# Antibody side chains against an ArsR family regulator

An arginine on one of the target's helices is ringed by acidic antibody side chains in the starting model. The target is an ArsR family transcriptional regulator from Bacillota, and the binder is an antibody Fv, numbered sequentially along each chain. Nothing here is measured: structures and outcomes alike come from a predictive model.

Target: MDPEERELVRVYRALGDQTRLAMVRLLARREEMGCGELAEALDLTRPTLSYHTRILEESRLIDVRKEGAYRFYRLRRADVGRWAPAVLGTLKGDIES

Starting design: VH: QVQLQESGAELMKPGASVKLSCKTSGYDFNFGFMEWLKQRPGHGLEWVGEILLRGGSAKYNEKFKGRATFTADTSSNMAYMQLSSLTTEDSAIYYCARVDLSGLYIMAYWGQGTSVTVSS VL: DIVMTQSPSSLSVSAGEKVTLSCKSSQSLLDEDIKKNYLAWYQQKPGQAPKLLIYGASTRASGVPDRFTGSGSGTDFTLTISSVQAEDLAVYYCQNDYSFPLTFGAGTKLELK

Modelled complex:
């Protein structure tokens, strides 16, 4: 498997989860969100948030900025656009299932 | 089907505050964004701002910063906009509109509008 | 802030005619990474809330007739109505959905002769 196909598989695995899809879409609408803000928006515990954000970070779909004890998450729009542009797509009534 | 029901018309005096409400049904209120818009008679549309319904993260148009405040009550599916220090320039129709997580840039669902009249 | 400029301000046409409405933005609305334009068009009939017609510059919203076509990219956008009908009498707004604050054009009023 070539390196690009390997990366594509990693991205699809990272986005194959309802919570992580919601995280990506929230971060697309908000330039940056703090750990507490993102956890509250999705009704997640801090450990559950950390689990999901680690997967997104390891897949290079988000960046993490640390400021003291606080973490802030930002979407890597170029990487999302390269590998999974449909995730940033629009609400369509006729999306094929 | 998503429906947005806004509160009734308001007649206000300068300097007062008004609180407008928007009730959503037929949709999961807890996820997504609510937009607020102003339309003056004979003028176009002006974005007041938006709120992330769960958690209350808000973005405000600078023109309304400090005067507009958004809140939401997920238990009653209500979103609110409070506008303070009213002037006659605030006389307008105010809309709520819904952007959900899958539609990053579209306002597909609109309330019927609330008329606010500010006069001495 | 991204300024949205619409022209003409009003337009009077006969039923069945083709019309083209212009919208220009002060900055590009094209996301170069995903090749999407964050531009929407709305129709507002008298006494009604705006209704979404077009999003992503060229995608028709559900239930919008084929006679409505959005086109353009970057800073220059058009809404074309291929054969105007009586129910198309409205004000049409374009909207920046690229960055905050979200901004609208002043609108184009479409009238029948």

That arginine, target Arg29, forms salt bridges with heavy-chain Glu35 and Glu50 and light-chain Asp97. Each mutant is built on and compared with the reference, the best design so far.

## The first light-chain loop

Changing light-chain Asp33 to Ser leaves predicted stability about the same. Serine keeps the contact with target Ala78 and adds one with Arg77, suggesting that the charge is dispensable. The reference stays.

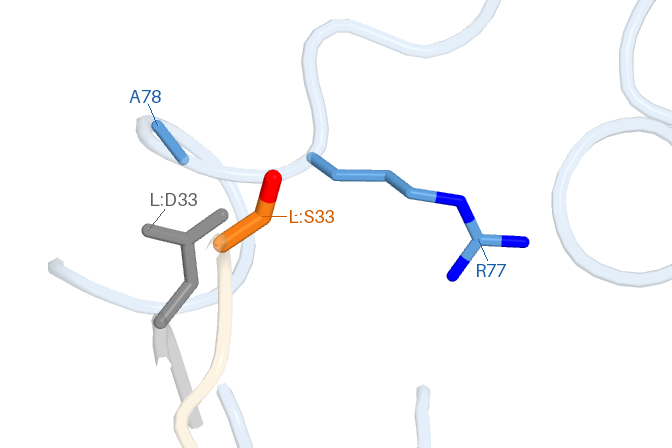
Light-chain Asp33 to Ser beside target Arg77 and Ala78, with the old side chain gray, the new one orange and the target blue. Only one of the repeated predictions is pictured each time, with dashes for its possible hydrogen bonds; the text goes by what most predictions agree on, which may be fewer bonds.

Light-chain Lys36 to Ser is about as likely to bind as the reference, by the model, and is not kept. Lysine only grazes target Pro85 and Gly89, and serine grazes Leu91, so little is exchanged.

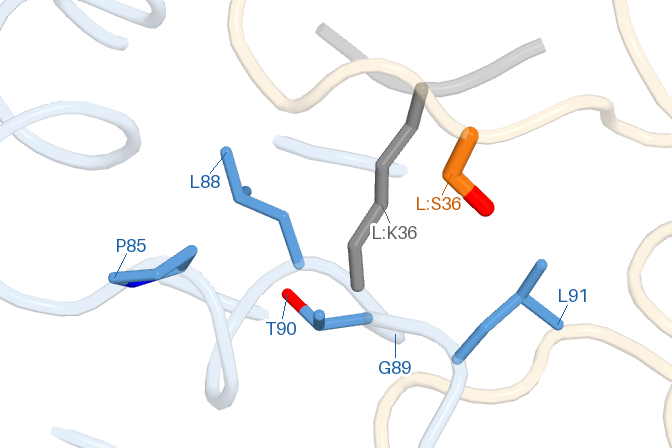
Light-chain Lys36 to Ser near target Pro85, Gly89 and Leu91.

## Loops facing the target helices

Heavy-chain Ser102 to Phe is predicted to stabilize the complex and becomes the reference. A backbone hydrogen bond with target Leu91 gives way to packing against Gln18 and Ala22. The pose shifts, and the heavy-chain Leu101 backbone gains a hydrogen bond to target Arg25, although light-chain Asp97 loses its salt bridge. Covering helix surface with the ring plausibly outweighs the losses.

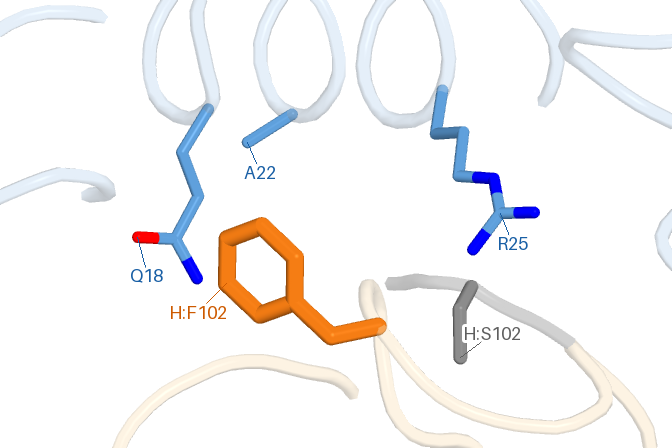
Heavy-chain Ser102 to Phe by target Gln18, Ala22 and Arg25, with the old binder laid onto the new pose.

With light-chain Phe100 to Tyr, the model finds binding far less likely. Phenylalanine only brushes target Arg29 and Arg30, whereas tyrosine packs against Arg30 and hydrogen-bonds to it. Heavy-chain Glu50 stops packing against that arginine, and light-chain Ile34 leaves target Pro85, but these changes hardly explain so large a drop. The reference stands.

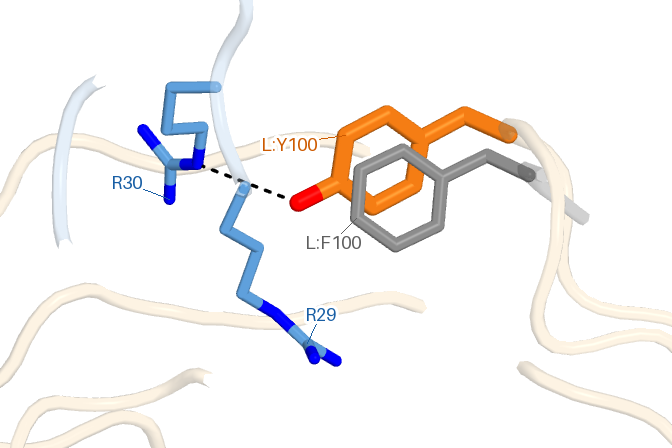
Light-chain Phe100 to Tyr beside target Arg29 and Arg30.

Heavy-chain Gly55 to His is predicted to destabilize the complex and is dropped. Glycine scarcely reaches target Glu40, while histidine lies against Glu37 and Glu40. The pose shifts and the heavy-chain Leu101 bond to target Arg25 disappears, suggesting that the ring is too bulky here.

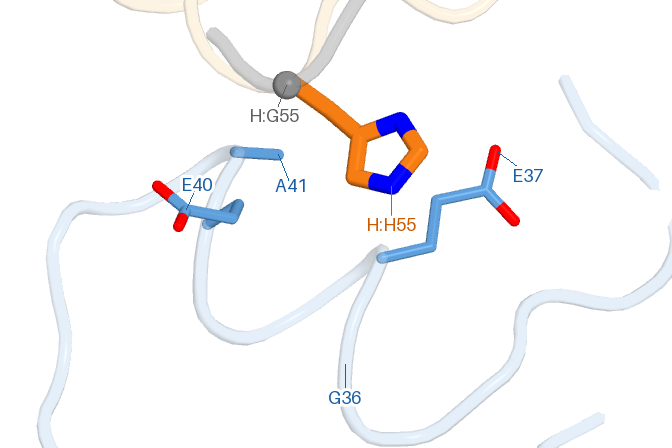
Heavy-chain Gly55 to His near target Glu37 and Glu40.

A mutant combining heavy-chain Gly55 to Ala, Gly103 to Gln and Tyr105 to Leu with light-chain Phe100 to Tyr is more likely to bind, by the model, and becomes the reference. Alanine adds packing against target Glu40 and Ala41. Glutamine grazes target Thr90, and leucine keeps contact with Arg29, but both give up their predecessors' hydrogen bonds to Arg25. Tyrosine again bonds to target Arg30, and the light-chain Asp97 salt bridge returns. No single replacement can take the credit, and the tyrosine's effect evidently depends on its surroundings.

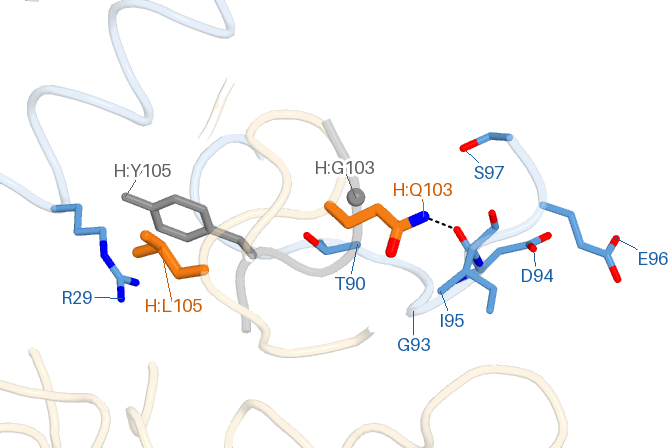
Heavy-chain Tyr105 to Leu and Gly103 to Gln, with target Arg29, Thr90 and Ser97.

## Nonpolar contacts and the arginine pair

Together, heavy-chain Phe31 to Asn and Leu52 to Gln and light-chain Tyr55 to Trp and Arg60 to Val are predicted to destabilize the complex greatly. In the reference, which stays, the phenylalanine covers target Leu42 and Asp43, the leucine covers Leu26 and Ala41, the tyrosine meets Thr90, and the arginine has no steady partner. The mutant cannot be placed reliably. Polar amides may suit the nonpolar patch poorly, but the causes cannot be separated.

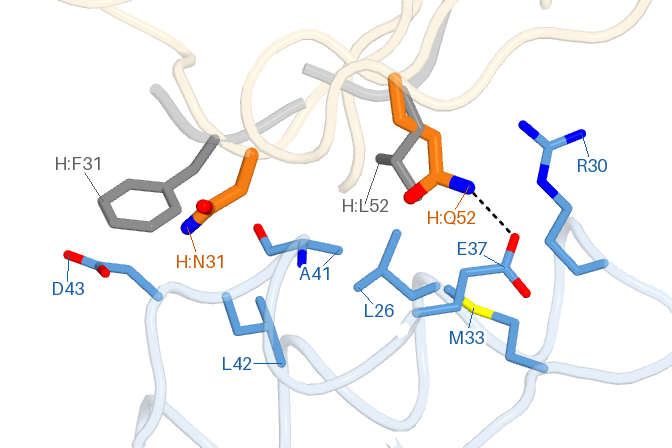
Heavy-chain Leu52 to Gln and Phe31 to Asn, with target Leu26, Ala41, Leu42 and Asp43.

Light-chain Ile34 to Arg lowers the modelled likelihood of binding and is discarded. Both side chains rest on target Leu88, but the light-chain Asp97 salt bridge to target Arg29 is lost. A positive charge probably fits badly beside a leucine on this arginine-rich surface.

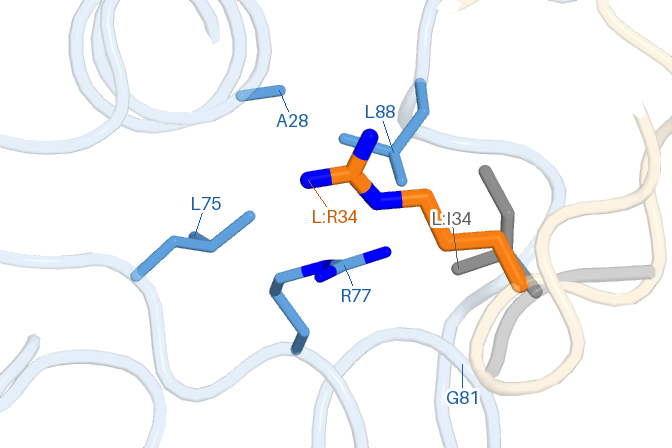
Light-chain Ile34 to Arg near target Arg77, Gly81 and Leu88.

A large predicted destabilization follows heavy-chain Glu50 to Tyr, so the reference holds. Glutamate forms salt bridges with both target Arg29 and Arg30, and the mutant has no dependable pose. A bulky neutral ring presumably cannot replace that charge pairing.

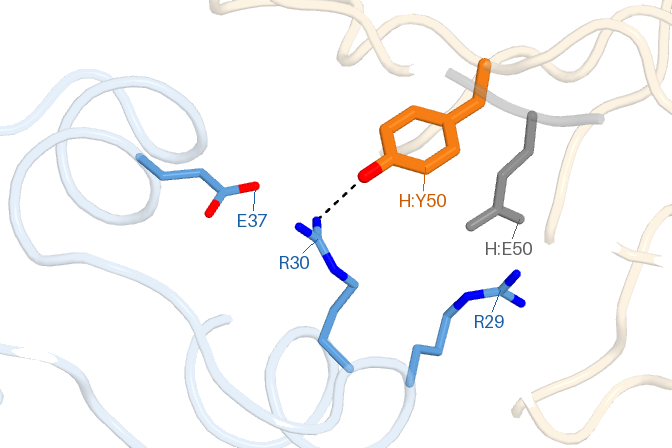
Heavy-chain Glu50 to Tyr beside target Arg29, Arg30 and Glu37.

The mutant with heavy-chain Phe33 to Asp, Ala55 to Arg, Leu101 to Met and Leu105 to Ile is far less likely to bind, by the model, and is not kept. The original side chains pack against target Leu26, Arg29, Arg30, Glu40 and Ala41, whereas the mutant finds no convincing placement. Losing the ring or crowding position 55 could contribute, though neither is tested alone here.

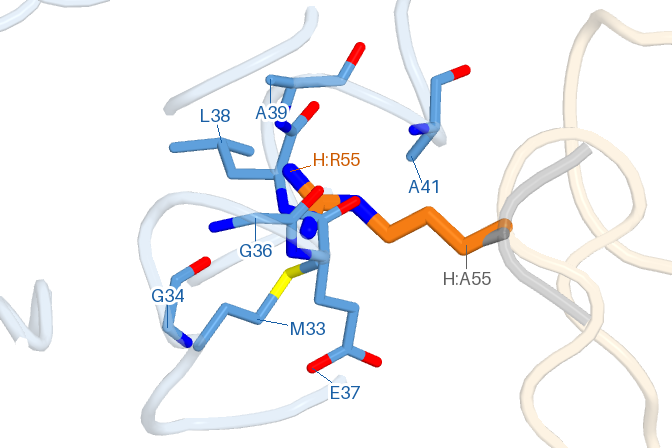
Heavy-chain Ala55 to Arg near target Glu37 and Ala41, with the mutant laid onto the earlier design's pose.

Combining heavy-chain Phe31 to Ile, Ser57 to Lys and Leu104 to Val with light-chain Tyr100 to Phe is predicted to destabilize the complex severely. Isoleucine only skims target Leu42 and Asp43, lysine loses the serine's hydrogen bonds to Arg30 and Glu37, and valine loses already faint contacts. The new phenylalanine still packs against target Arg30 but cannot hydrogen-bond. The pose shifts, bringing heavy-chain Asp28 near the like-charged target Asp43. Blame cannot be apportioned, and the reference stays.

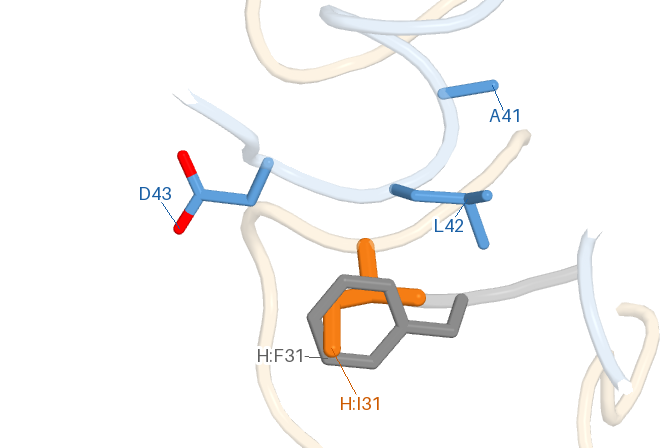
Heavy-chain Phe31 to Ile near target Ala41, Leu42 and Asp43.

## Polar contacts and the rim

Light-chain Asp31 to Asn makes binding less likely, by the model, and is dropped. The salt bridge to target Arg77 fades to a glancing contact, and light-chain Asp97 loses its bridge to target Arg29. Since the two side chains are similar in shape, the charge appears to matter.

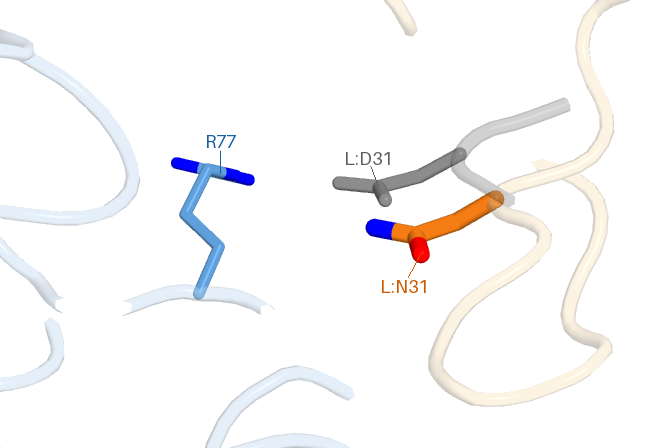
Light-chain Asp31 to Asn beside target Arg77.

Heavy-chain Ser57 to His is predicted to destabilize the complex strongly, leaving the reference in place. Histidine retains the backbone bond to target Arg30 and a bond to Glu37, which it also packs against, but loses the side-chain bond to Arg30. A small hydroxyl seems better suited to bridging this charged pair.

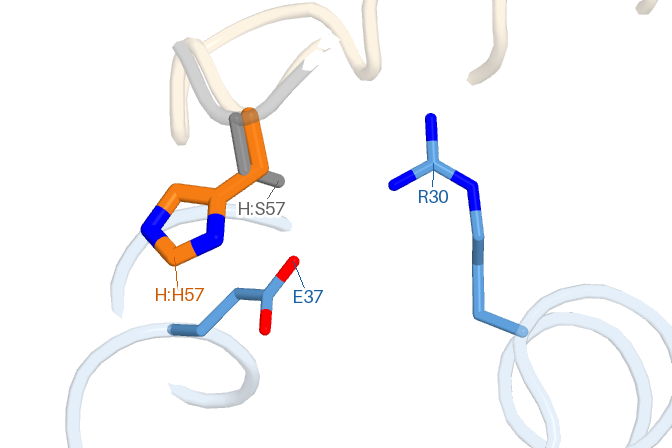
Heavy-chain Ser57 to His beside target Arg30 and Glu37.

In the framework, light-chain Tyr55 to His is predicted to stabilize the complex and becomes the reference. Tyrosine rests on target Thr90, while histidine makes no steady target contact. The contacts do not explain the gain.

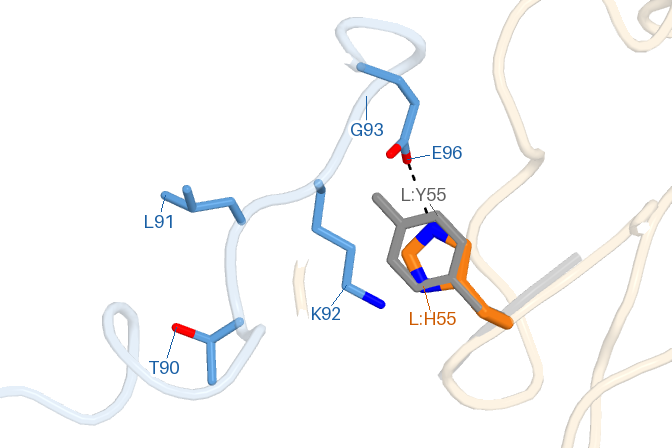
Light-chain Tyr55 to His near target Thr90, Leu91 and Glu96.

Predicted stability is essentially unchanged by light-chain Ala61 to Pro, which is not kept. Neither residue touches the target consistently.

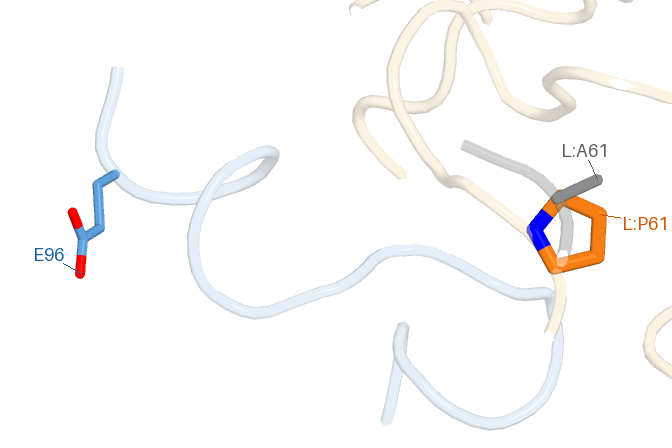
Light-chain Ala61 to Pro, with target Glu96.

Light-chain Asp33 to Leu is less likely to bind, by the model, and the reference stays. Both residues contact target Arg77 and Ala78, but the pose shifts and light-chain Lys36 leaves target Gly89. Since serine was tolerated earlier, bulk or hydrophobicity is a likelier cause than lost charge.

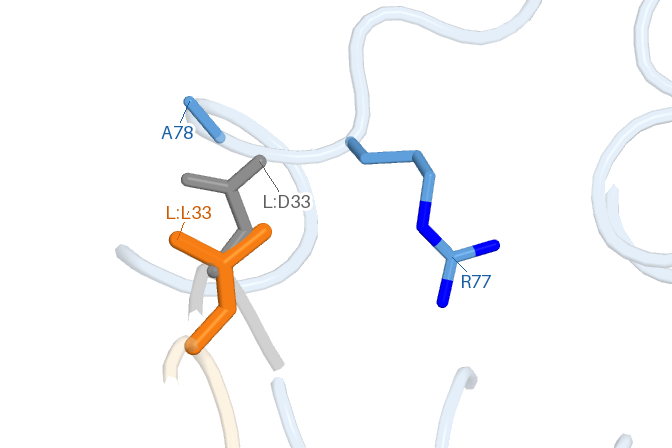
Light-chain Asp33 to Leu beside target Arg77 and Ala78.

## The whole interface

The best design carries heavy-chain Gly55 to Ala, Ser102 to Phe, Gly103 to Gln and Tyr105 to Leu, with light-chain Tyr55 to His and Phe100 to Tyr. By the model, it is far more likely to bind than the starting design, and its interface is predicted with confidence.

Final design: VH: QVQLQESGAELMKPGASVKLSCKTSGYDFNFGFMEWLKQRPGHGLEWVGEILLRAGSAKYNEKFKGRATFTADTSSNMAYMQLSSLTTEDSAIYYCARVDLFQLLIMAYWGQGTSVTVSS VL: DIVMTQSPSSLSVSAGEKVTLSCKSSQSLLDEDIKKNYLAWYQQKPGQAPKLLIHGASTRASGVPDRFTGSGSGTDFTLTISSVQAEDLAVYYCQNDYSYPLTFGAGTKLELK

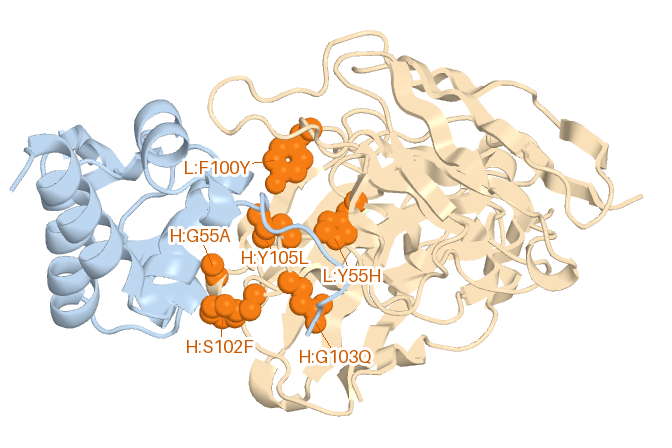
The final complex, with the target pale blue, the binder pale orange and side chains that differ from the start as orange spheres.

The predictions favor acidic partners for the target's arginines: heavy-chain Glu50 for Arg29 and Arg30, and light-chain Asp31 for Arg77. Heavy-chain Glu35 and light-chain Asp97 also pair with target Arg29 but are never varied. An aromatic ring at heavy-chain 102 suits target Gln18, Leu21 and Ala22. Heavy-chain Phe31, Phe33 and Leu52 cover the patch around target Leu26, Ala41 and Leu42, though they are only changed in combinations.

The model also prefers small residues at heavy-chain 55 and 57, with serine at the latter, a small polar residue at light-chain 33, and histidine over tyrosine at light-chain 55. It argues against neutralizing the tested salt bridges, placing arginine at light-chain 34, adding bulk beside target Glu37, or introducing light-chain Tyr100 without its accompanying replacements.